# Replacements in an antibody Fv against a HicB-like antitoxin

The target was a bacterial HicB-like antitoxin domain-containing protein.

Target sequence: MKKDLTYFESLPWRVIIDPERQDDGSVIFVASHPDFDGVLGTGETPEEALTDLYAARRSMIEALLAEGYPVPEPTVTPFAVE

Starting Fv, numbered sequentially along each chain: VH: QVQLQESGPGLVKPSETLSLTCTVSGGSIKGNYNQWGWIRQPPGKGLEWIGSINYEGSPKYNPSLKSRVTISVDTSKNQFSLKMNSMTAADTAVYYCARLKLTLLDLRRRIYVTYIDYWGQGTLVTVSS VL: QSALTQPPSVSGAPGQRVAISCTGSSASIGEDTPVHWYQQLPRTAPKLLIYGSSKRASGVPDRFSGSQSGTSASLVITGLQPEDEADYFCQSRDKSLKAHVFGTGTKVTVL

Computed backbone of the complex, before any changes:
Amino acid sequence: MKKDLTYFESLPWRVIIDPERQDDGSVIFVASHPDFDGVLGTGETPEEALTDLYAARRSMIEALLAEGYPVPEPTVTPFAVE
Amino acid sequence: QVQLQESGPGLVKPSETLSLTCTVSGGSIKGNYNQWGWIRQPPGKGLEWIGSINYEGSPKYNPSLKSRVTISVDTSKNQFSLKMNSMTAADTAVYYCARLKLTLLDLRRRIYVTYIDYWGQGTLVTVSS
Amino acid sequence: QSALTQPPSVSGAPGQRVAISCTGSSASIGEDTPVHWYQQLPRTAPKLLIYGSSKRASGVPDRFSGSQSGTSASLVITGLQPEDEADYFCQSRDKSLKAHVFGTGTKVTVL
Repeated sequence: MKKDLTYFESLPWRVIIDPERQDDGSVIFVASHPDFDGVLGTGETPEEALTDLYAARRSMIEALLAEGYPVPEPTVTPFAVE
Repeated sequence: QVQLQESGPGLVKPSETLSLTCTVSGGSIKGNYNQWGWIRQPPGKGLEWIGSINYEGSPKYNPSLKSRVTISVDTSKNQFSLKMNSMTAADTAVYYCARLKLTLLDLRRRIYVTYIDYWGQGTLVTVSS
Repeated sequence: QSALTQPPSVSGAPGQRVAISCTGSSASIGEDTPVHWYQQLPRTAPKLLIYGSSKRASGVPDRFSGSQSGTSASLVITGLQPEDEADYFCQSRDKSLKAHVFGTGTKVTVL
């Protein structure tokens, strides 16, 4: 098996971090990968949300590999601006 | 809705090879978070997982059967197949193809589970002695 | 070996409660290896009933419920109906075998 956890974690995953207002007026951050359905991170700061997203991604990749499922790979757009 | 249909001979002579094909309709075999599996059930008895394969061609086998089982996939035909060598009377069973699905059970604990969400209707294979 | 153990049969009158046990080991039933349940009506393919020990599949009546404690799981049918007469199988993933394993099966008879 030539694609392992290190391989998938090194891919150029895009990240979206959205602020969400809670009922009590506070804001949390939700991080996601557009190309990786089913992984999500949250936190009180964008940095916490991103760290949580990476932990969720690792867990999902480990589960997919251990159970024999294909792991998604991101699509890279040439000359991306954003 | 995904549907699965087994096809192949219903009679196999002892020592010969069983060959079955499962055709997937109502969805693509290339779906994420799916595996495609074979399960068998001797008449009046319980269920045994034989093995499964993902659409990239990576199989998992029941260790008790691994030495004589090969599972393959043909994505261009939306099909996957079972070959089982050295058949004996003990291998007489209904053979089911199935879709195994990965689902997130608990986000906080990050528990992922695999269960069978679709079964074929089954095909009886008799090994005549 | 590593088959999950179920009673061979249970019975109840219409409207009664029946329970089916599924017993495994620390390798086959645990927090990260929950139990799934399948119903097999006579001469038909099995169908998913419960997954993740307690979650009902789509279209399954709420009189079917599941639970897990330690290395055992239970399927409970309340308000037993004649159409519930079937074979029931539990299933989990055995971490030691790296294989999916099924229970020995339980025939439910409606009296």

All complexes and binding outcomes were computed, not measured.

## Heavy T103V

Heavy T103, in CDR-H3, had no consistent contact with the target. Replacing it with valine was likely a wash for predicted binding, and threonine stayed. Valine did not engage the target either, which probably explained the indifference.

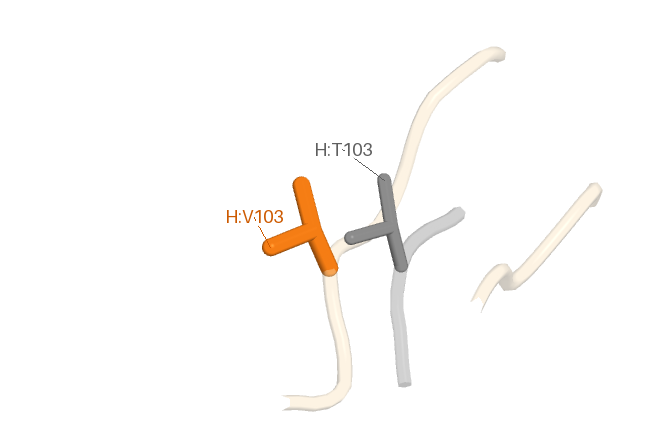
Heavy T103V, with the old side chain gray and the new one orange; target residues, otherwise blue, are too distant to appear. Here and below, any dashes link polar atoms that lie close in one sampled model; the text goes by what most predictions agree on, which may be fewer bonds.

## Heavy L102Y

Heavy L102, in CDR-H3, lay against target M60, L64 and Y69, and its backbone hydrogen-bonded to Y69. Put simply, tyrosine was predicted to make the binder stick less tightly, so leucine stayed. The mutant could not be placed reliably on the target; the larger ring may have fitted this hydrophobic patch poorly.

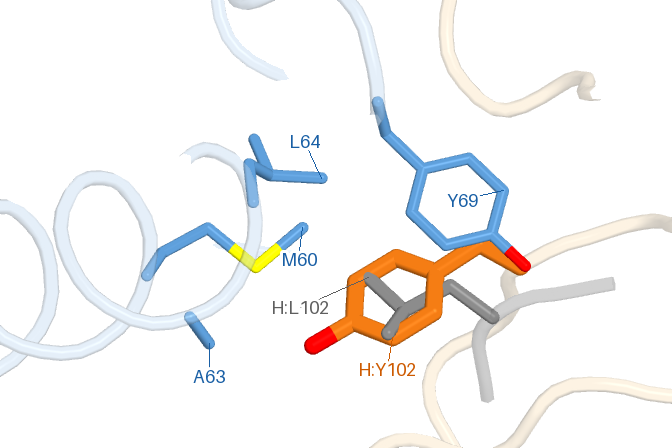
Heavy L102Y beside target M60, A63, L64 and Y69.

## Heavy N32Q + K60L + L104M

Heavy N32 (CDR-H1) grazed target P72, heavy K60 (CDR-H2) rested against target G68, and heavy L104 (CDR-H3) had no regular partner. The replacements improved predicted affinity, and all were carried forward.

Heavy Q32 hydrogen-bonded to the target P70 backbone and contacted P72, plausibly through its longer reach. Heavy L60 met target E67, and heavy M104 met target G38. Among other shifts, heavy R108 gained a salt bridge to target E20, while heavy L102 left target M60 and L64. No single replacement could be credited.

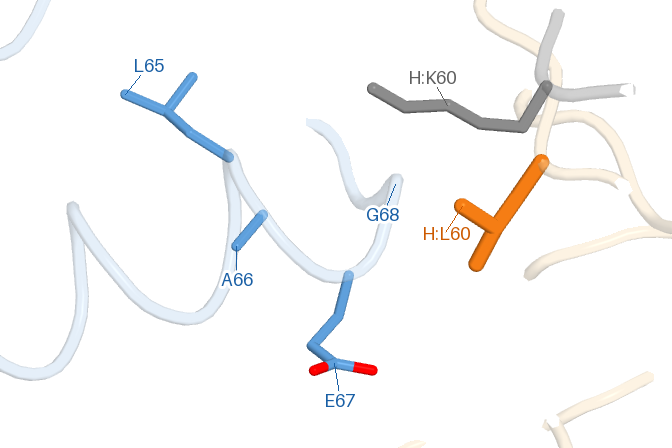
Heavy K60L beside target L65, A66, E67 and G68.

## Heavy L107R

Heavy L107, in CDR-H3, touched target G38 and L40. With arginine here, modelled binding improved, and the mutant became the best design so far.

Arginine still lay against target L40 but added hydrogen bonds to the L40 backbone and T42, and a salt bridge to D52. Its long nonpolar stem and charged tip apparently suited this strand and the nearby acid, although heavy R108 lost its bridge to target E20.

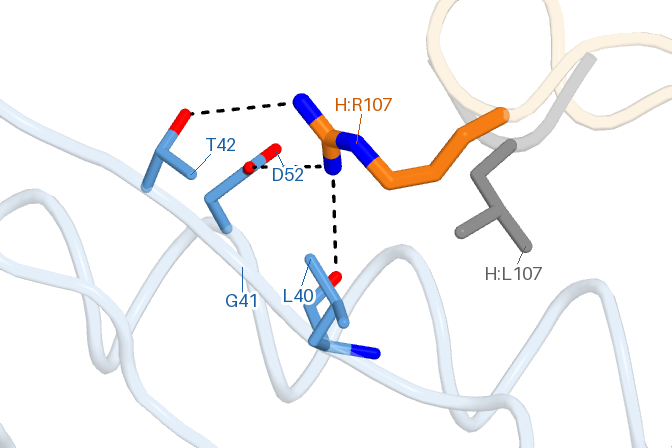
Heavy L107R beside target L40, G41, T42 and D52, with the old binder laid onto the new pose.

## Heavy N54Y + R110Y + Y112T

Heavy N54 (CDR-H2) hydrogen-bonded to the target G68 backbone and touched P70. In CDR-H3, heavy R110 paired with target D52 and lay along A55, A56 and S59, while heavy Y112 covered target S59, M60 and A63. The combination was a predicted setback and was dropped.

Heavy Y54 lost the backbone bond, heavy Y110 exchanged the salt bridge for hydrogen bonding, and heavy T112 reached only target A63. Lost polar pairing and reduced cover of the helix could both have contributed.

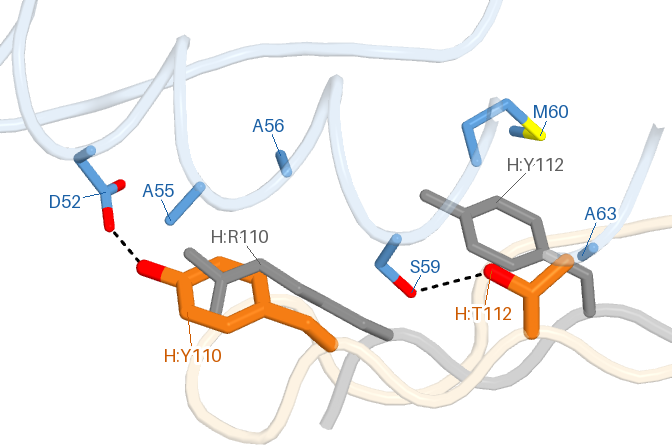
Heavy R110Y + Y112T beside target D52, A55, A56, S59, M60 and A63.

## Heavy Q32V + N54D

Heavy Q32 and N54 hydrogen-bonded to the target backbone at P70 and G68, respectively. In short, the mutant was expected to hold far less tightly, and it was discarded.

Both bonds vanished, although heavy D54 still touched target P70. Neither valine nor charged aspartate has a side chain that can donate a hydrogen bond to a backbone carbonyl, a likely reason for the loss.

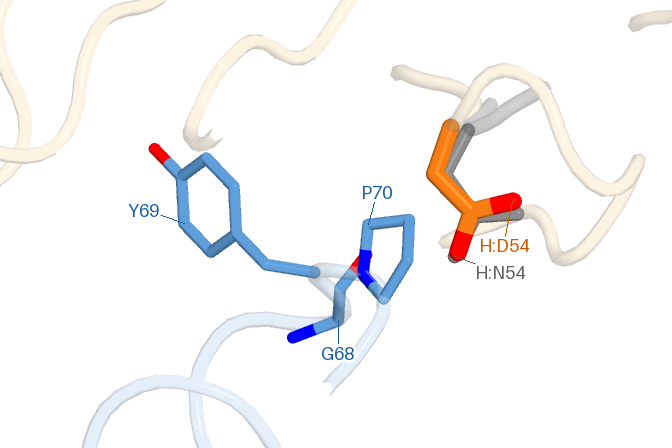
Heavy N54D beside target G68, Y69 and P70.

## Heavy L102S + T114I

In the best design so far, heavy L102 contacted target M60 and Y69, and heavy T114 (CDR-H3) hydrogen-bonded to target E67 and Y69. These replacements greatly weakened predicted affinity and were not kept.

No trustworthy arrangement of the complex emerged. Serine offers little hydrophobic surface and isoleucine lacks a hydroxyl, so either might have undermined the hold around target Y69.

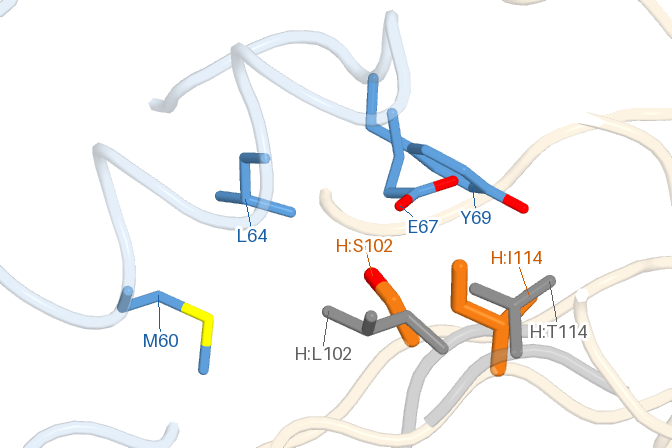
Heavy L102S + T114I beside target M60, L64, E67 and Y69.

## Heavy N54K + Y112F

Heavy N54 bonded to the target G68 backbone, and heavy Y112 lay across target S59, M60 and A63. For this pair, computed binding worsened sharply, and neither replacement was retained.

The mutant's position was too uncertain for contacts to be read. Lysine may have been too long for asparagine's place, but its effect could not be separated from removal of the tyrosine hydroxyl.

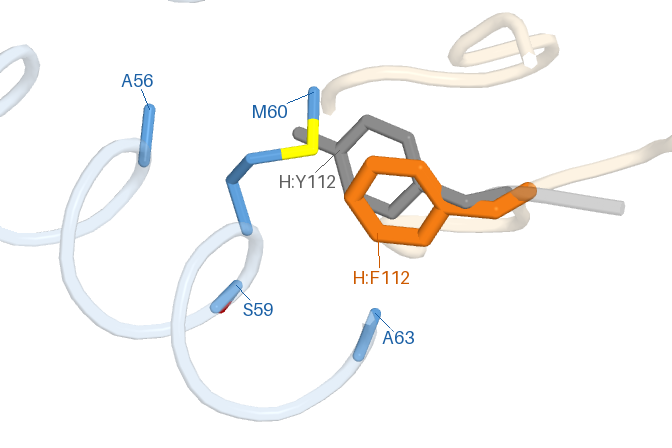
Heavy Y112F beside target A56, S59, M60 and A63.

## Heavy L60P + R107F

Heavy L60 touched target E67 and G68, while heavy R107 engaged target L40, T42 and D52. The mutant was likely a setback for modelled binding and was set aside.

Proline only skimmed leucine's former partners. Phenylalanine preserved contact with target L40 but lost the hydrogen bonds and salt bridge. That loss, or proline's constraint on the backbone, may have been responsible.

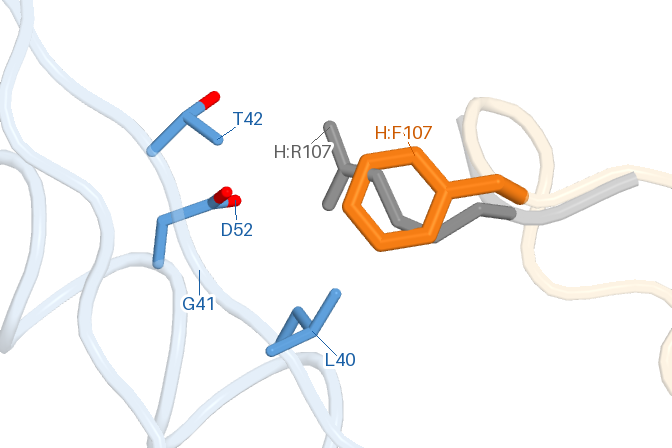
Heavy R107F beside target L40, G41, T42 and D52.

## Heavy L60T + M104I

Heavy L60 sat against target E67 and G68, and heavy M104 by now only brushed target G38. Put simply, the pair was predicted to make the binder stick more tightly, and both replacements joined the best design so far.

Heavy T60 made only marginal contact, whereas heavy I104 settled against target G38 and M60. Better hydrophobic packing by the branched isoleucine was a plausible cause, though neither replacement was tested alone.

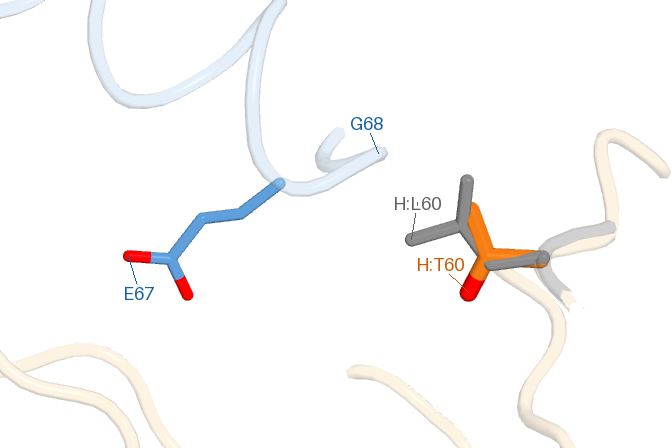
Heavy L60T beside target E67 and G68.

## Light S28N

Light S28, in CDR-L1, made no lasting contact with the target. Asparagine left predicted affinity essentially as it was, and serine stayed. The new side chain also found no partner, consistent with a position outside the interface.

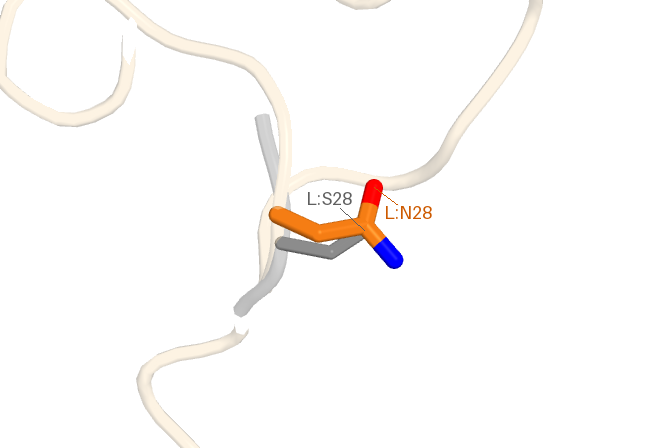
Light S28N, with no target residue near enough to draw.

## Heavy N54Y + I104M

Heavy N54 held the target G68 backbone, and heavy I104 contacted target G38 and M60. Here modelled binding became much worse, and the mutant was rejected.

The complex could not be modelled with confidence. Methionine had been tolerated earlier, whereas every mutant lacking heavy N54 had lost ground. This cast suspicion on the tyrosine, although losing isoleucine may also have mattered.

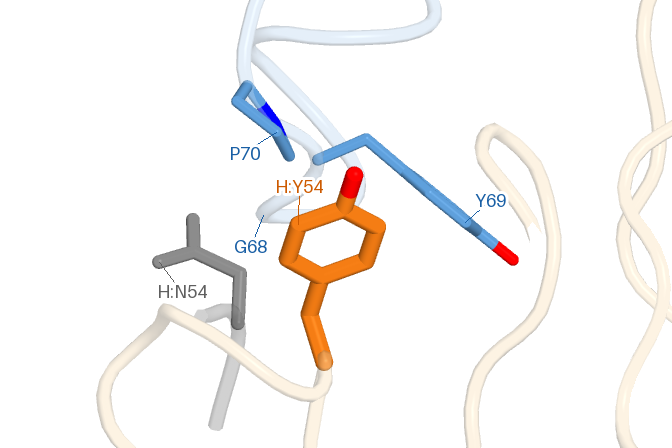
Heavy N54Y beside target G68, Y69 and P70.

## Heavy K101R + heavy L102Y + light R93K

Heavy K101 (CDR-H3) grazed target Y69, heavy L102 occupied the target M60, L64 and Y69 patch, and light R93 (CDR-L3) touched target E67. The combination was predicted to be a large setback and went no further.

Heavy R101 remained peripheral, and light K93 formed a salt bridge with target E67. Heavy Y102 spread onto target A63 and E67 but lost its backbone bond to Y69, while heavy T114 lost its bond to target E67. As the earlier heavy L102Y mutant also suggested, extra bulk may have disturbed the fit.

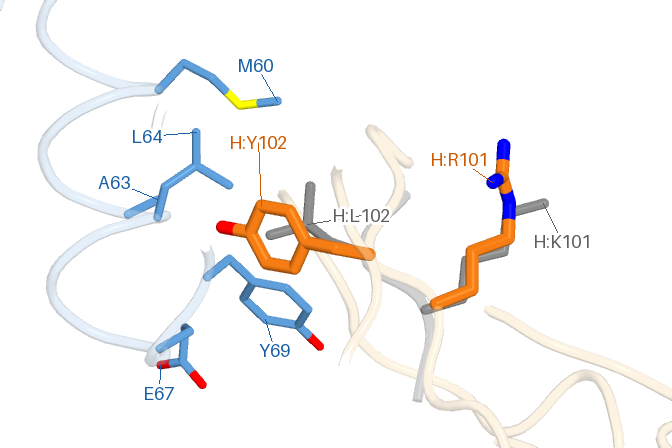
Heavy K101R + L102Y beside target M60, A63, L64, E67 and Y69.

## Heavy N34S + R107L

Heavy N34 (CDR-H1) lightly touched target Y69 and P70. In the best design so far, heavy R107 now showed only packing against target L40. The mutant was expected to stick less tightly and was not adopted.

Both new residues kept the old contacts, but heavy Q32 lost its hold on target P70 and P72, a possible indirect cost.

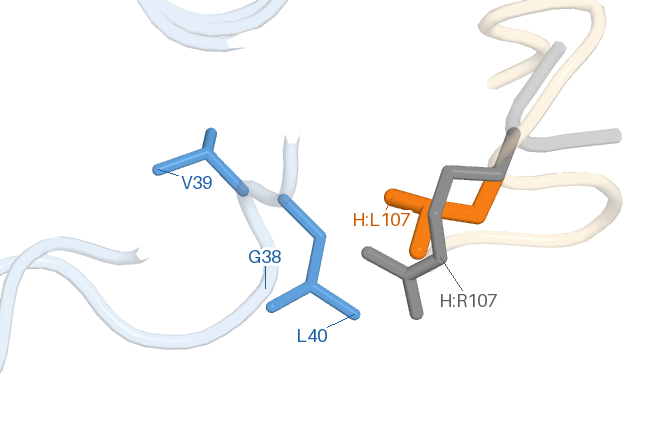
Heavy R107L beside target G38, V39 and L40.

## Heavy R107L

Heavy R107, resting against target L40, was replaced alone. Leucine weakened predicted affinity, so arginine stayed.

Leucine also touched target L40, and the contacts did not explain the decline. The result nevertheless mirrored the earlier gain from heavy L107R, perhaps reflecting attraction between arginine and target D52.

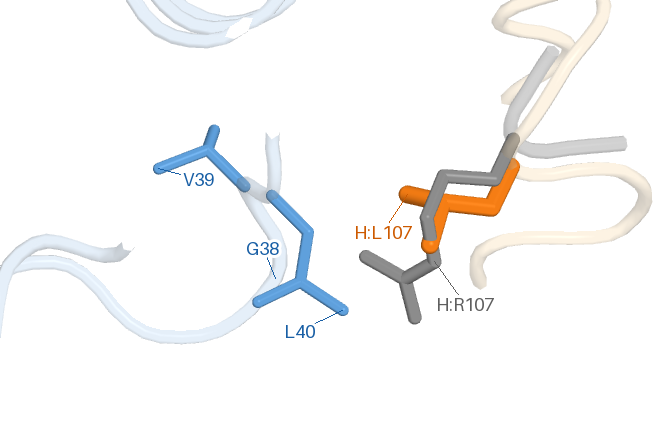
Heavy R107L alone, beside target G38, V39 and L40.

## Heavy N32Q + K60T + L104I + L107R

The best design overall came from the heavy L60T + M104I mutant. It was predicted to bind far better than the starting Fv, with a confidently modelled interface.

Final sequence: VH: QVQLQESGPGLVKPSETLSLTCTVSGGSIKGQYNQWGWIRQPPGKGLEWIGSINYEGSPTYNPSLKSRVTISVDTSKNQFSLKMNSMTAADTAVYYCARLKLTILDRRRRIYVTYIDYWGQGTLVTVSS VL: QSALTQPPSVSGAPGQRVAISCTGSSASIGEDTPVHWYQQLPRTAPKLLIYGSSKRASGVPDRFSGSQSGTSASLVITGLQPEDEADYFCQSRDKSLKAHVFGTGTKVTVL

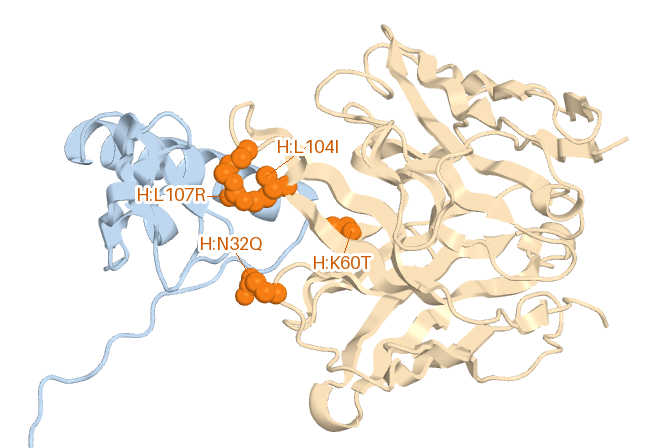
The final complex, with the target pale blue, the binder pale orange and side chains that differ from the start as orange spheres.

Against this target, the predictions favored neutral amides at heavy 32 and 54, hydrogen-bonding to the target loop backbone at P70 and G68. Heavy Y33 and Q35 made further backbone bonds but were never varied. Around target M60, L64 and Y69, they favored aliphatic residues, heavy L102 and I104, supported by the ring of heavy Y112 and the hydroxyl of heavy T114. Near target L40 and acidic D52, they favored arginine at heavy 107 and 110.

Single replacements supported only arginine over leucine at heavy 107 and leucine over tyrosine at heavy 102; the other preferences were inferred from combinations. With that caution, the predictions argued against a bulky aromatic or small polar residue at heavy 102, a charged or aromatic one at heavy 54, and a purely hydrophobic one at heavy 107.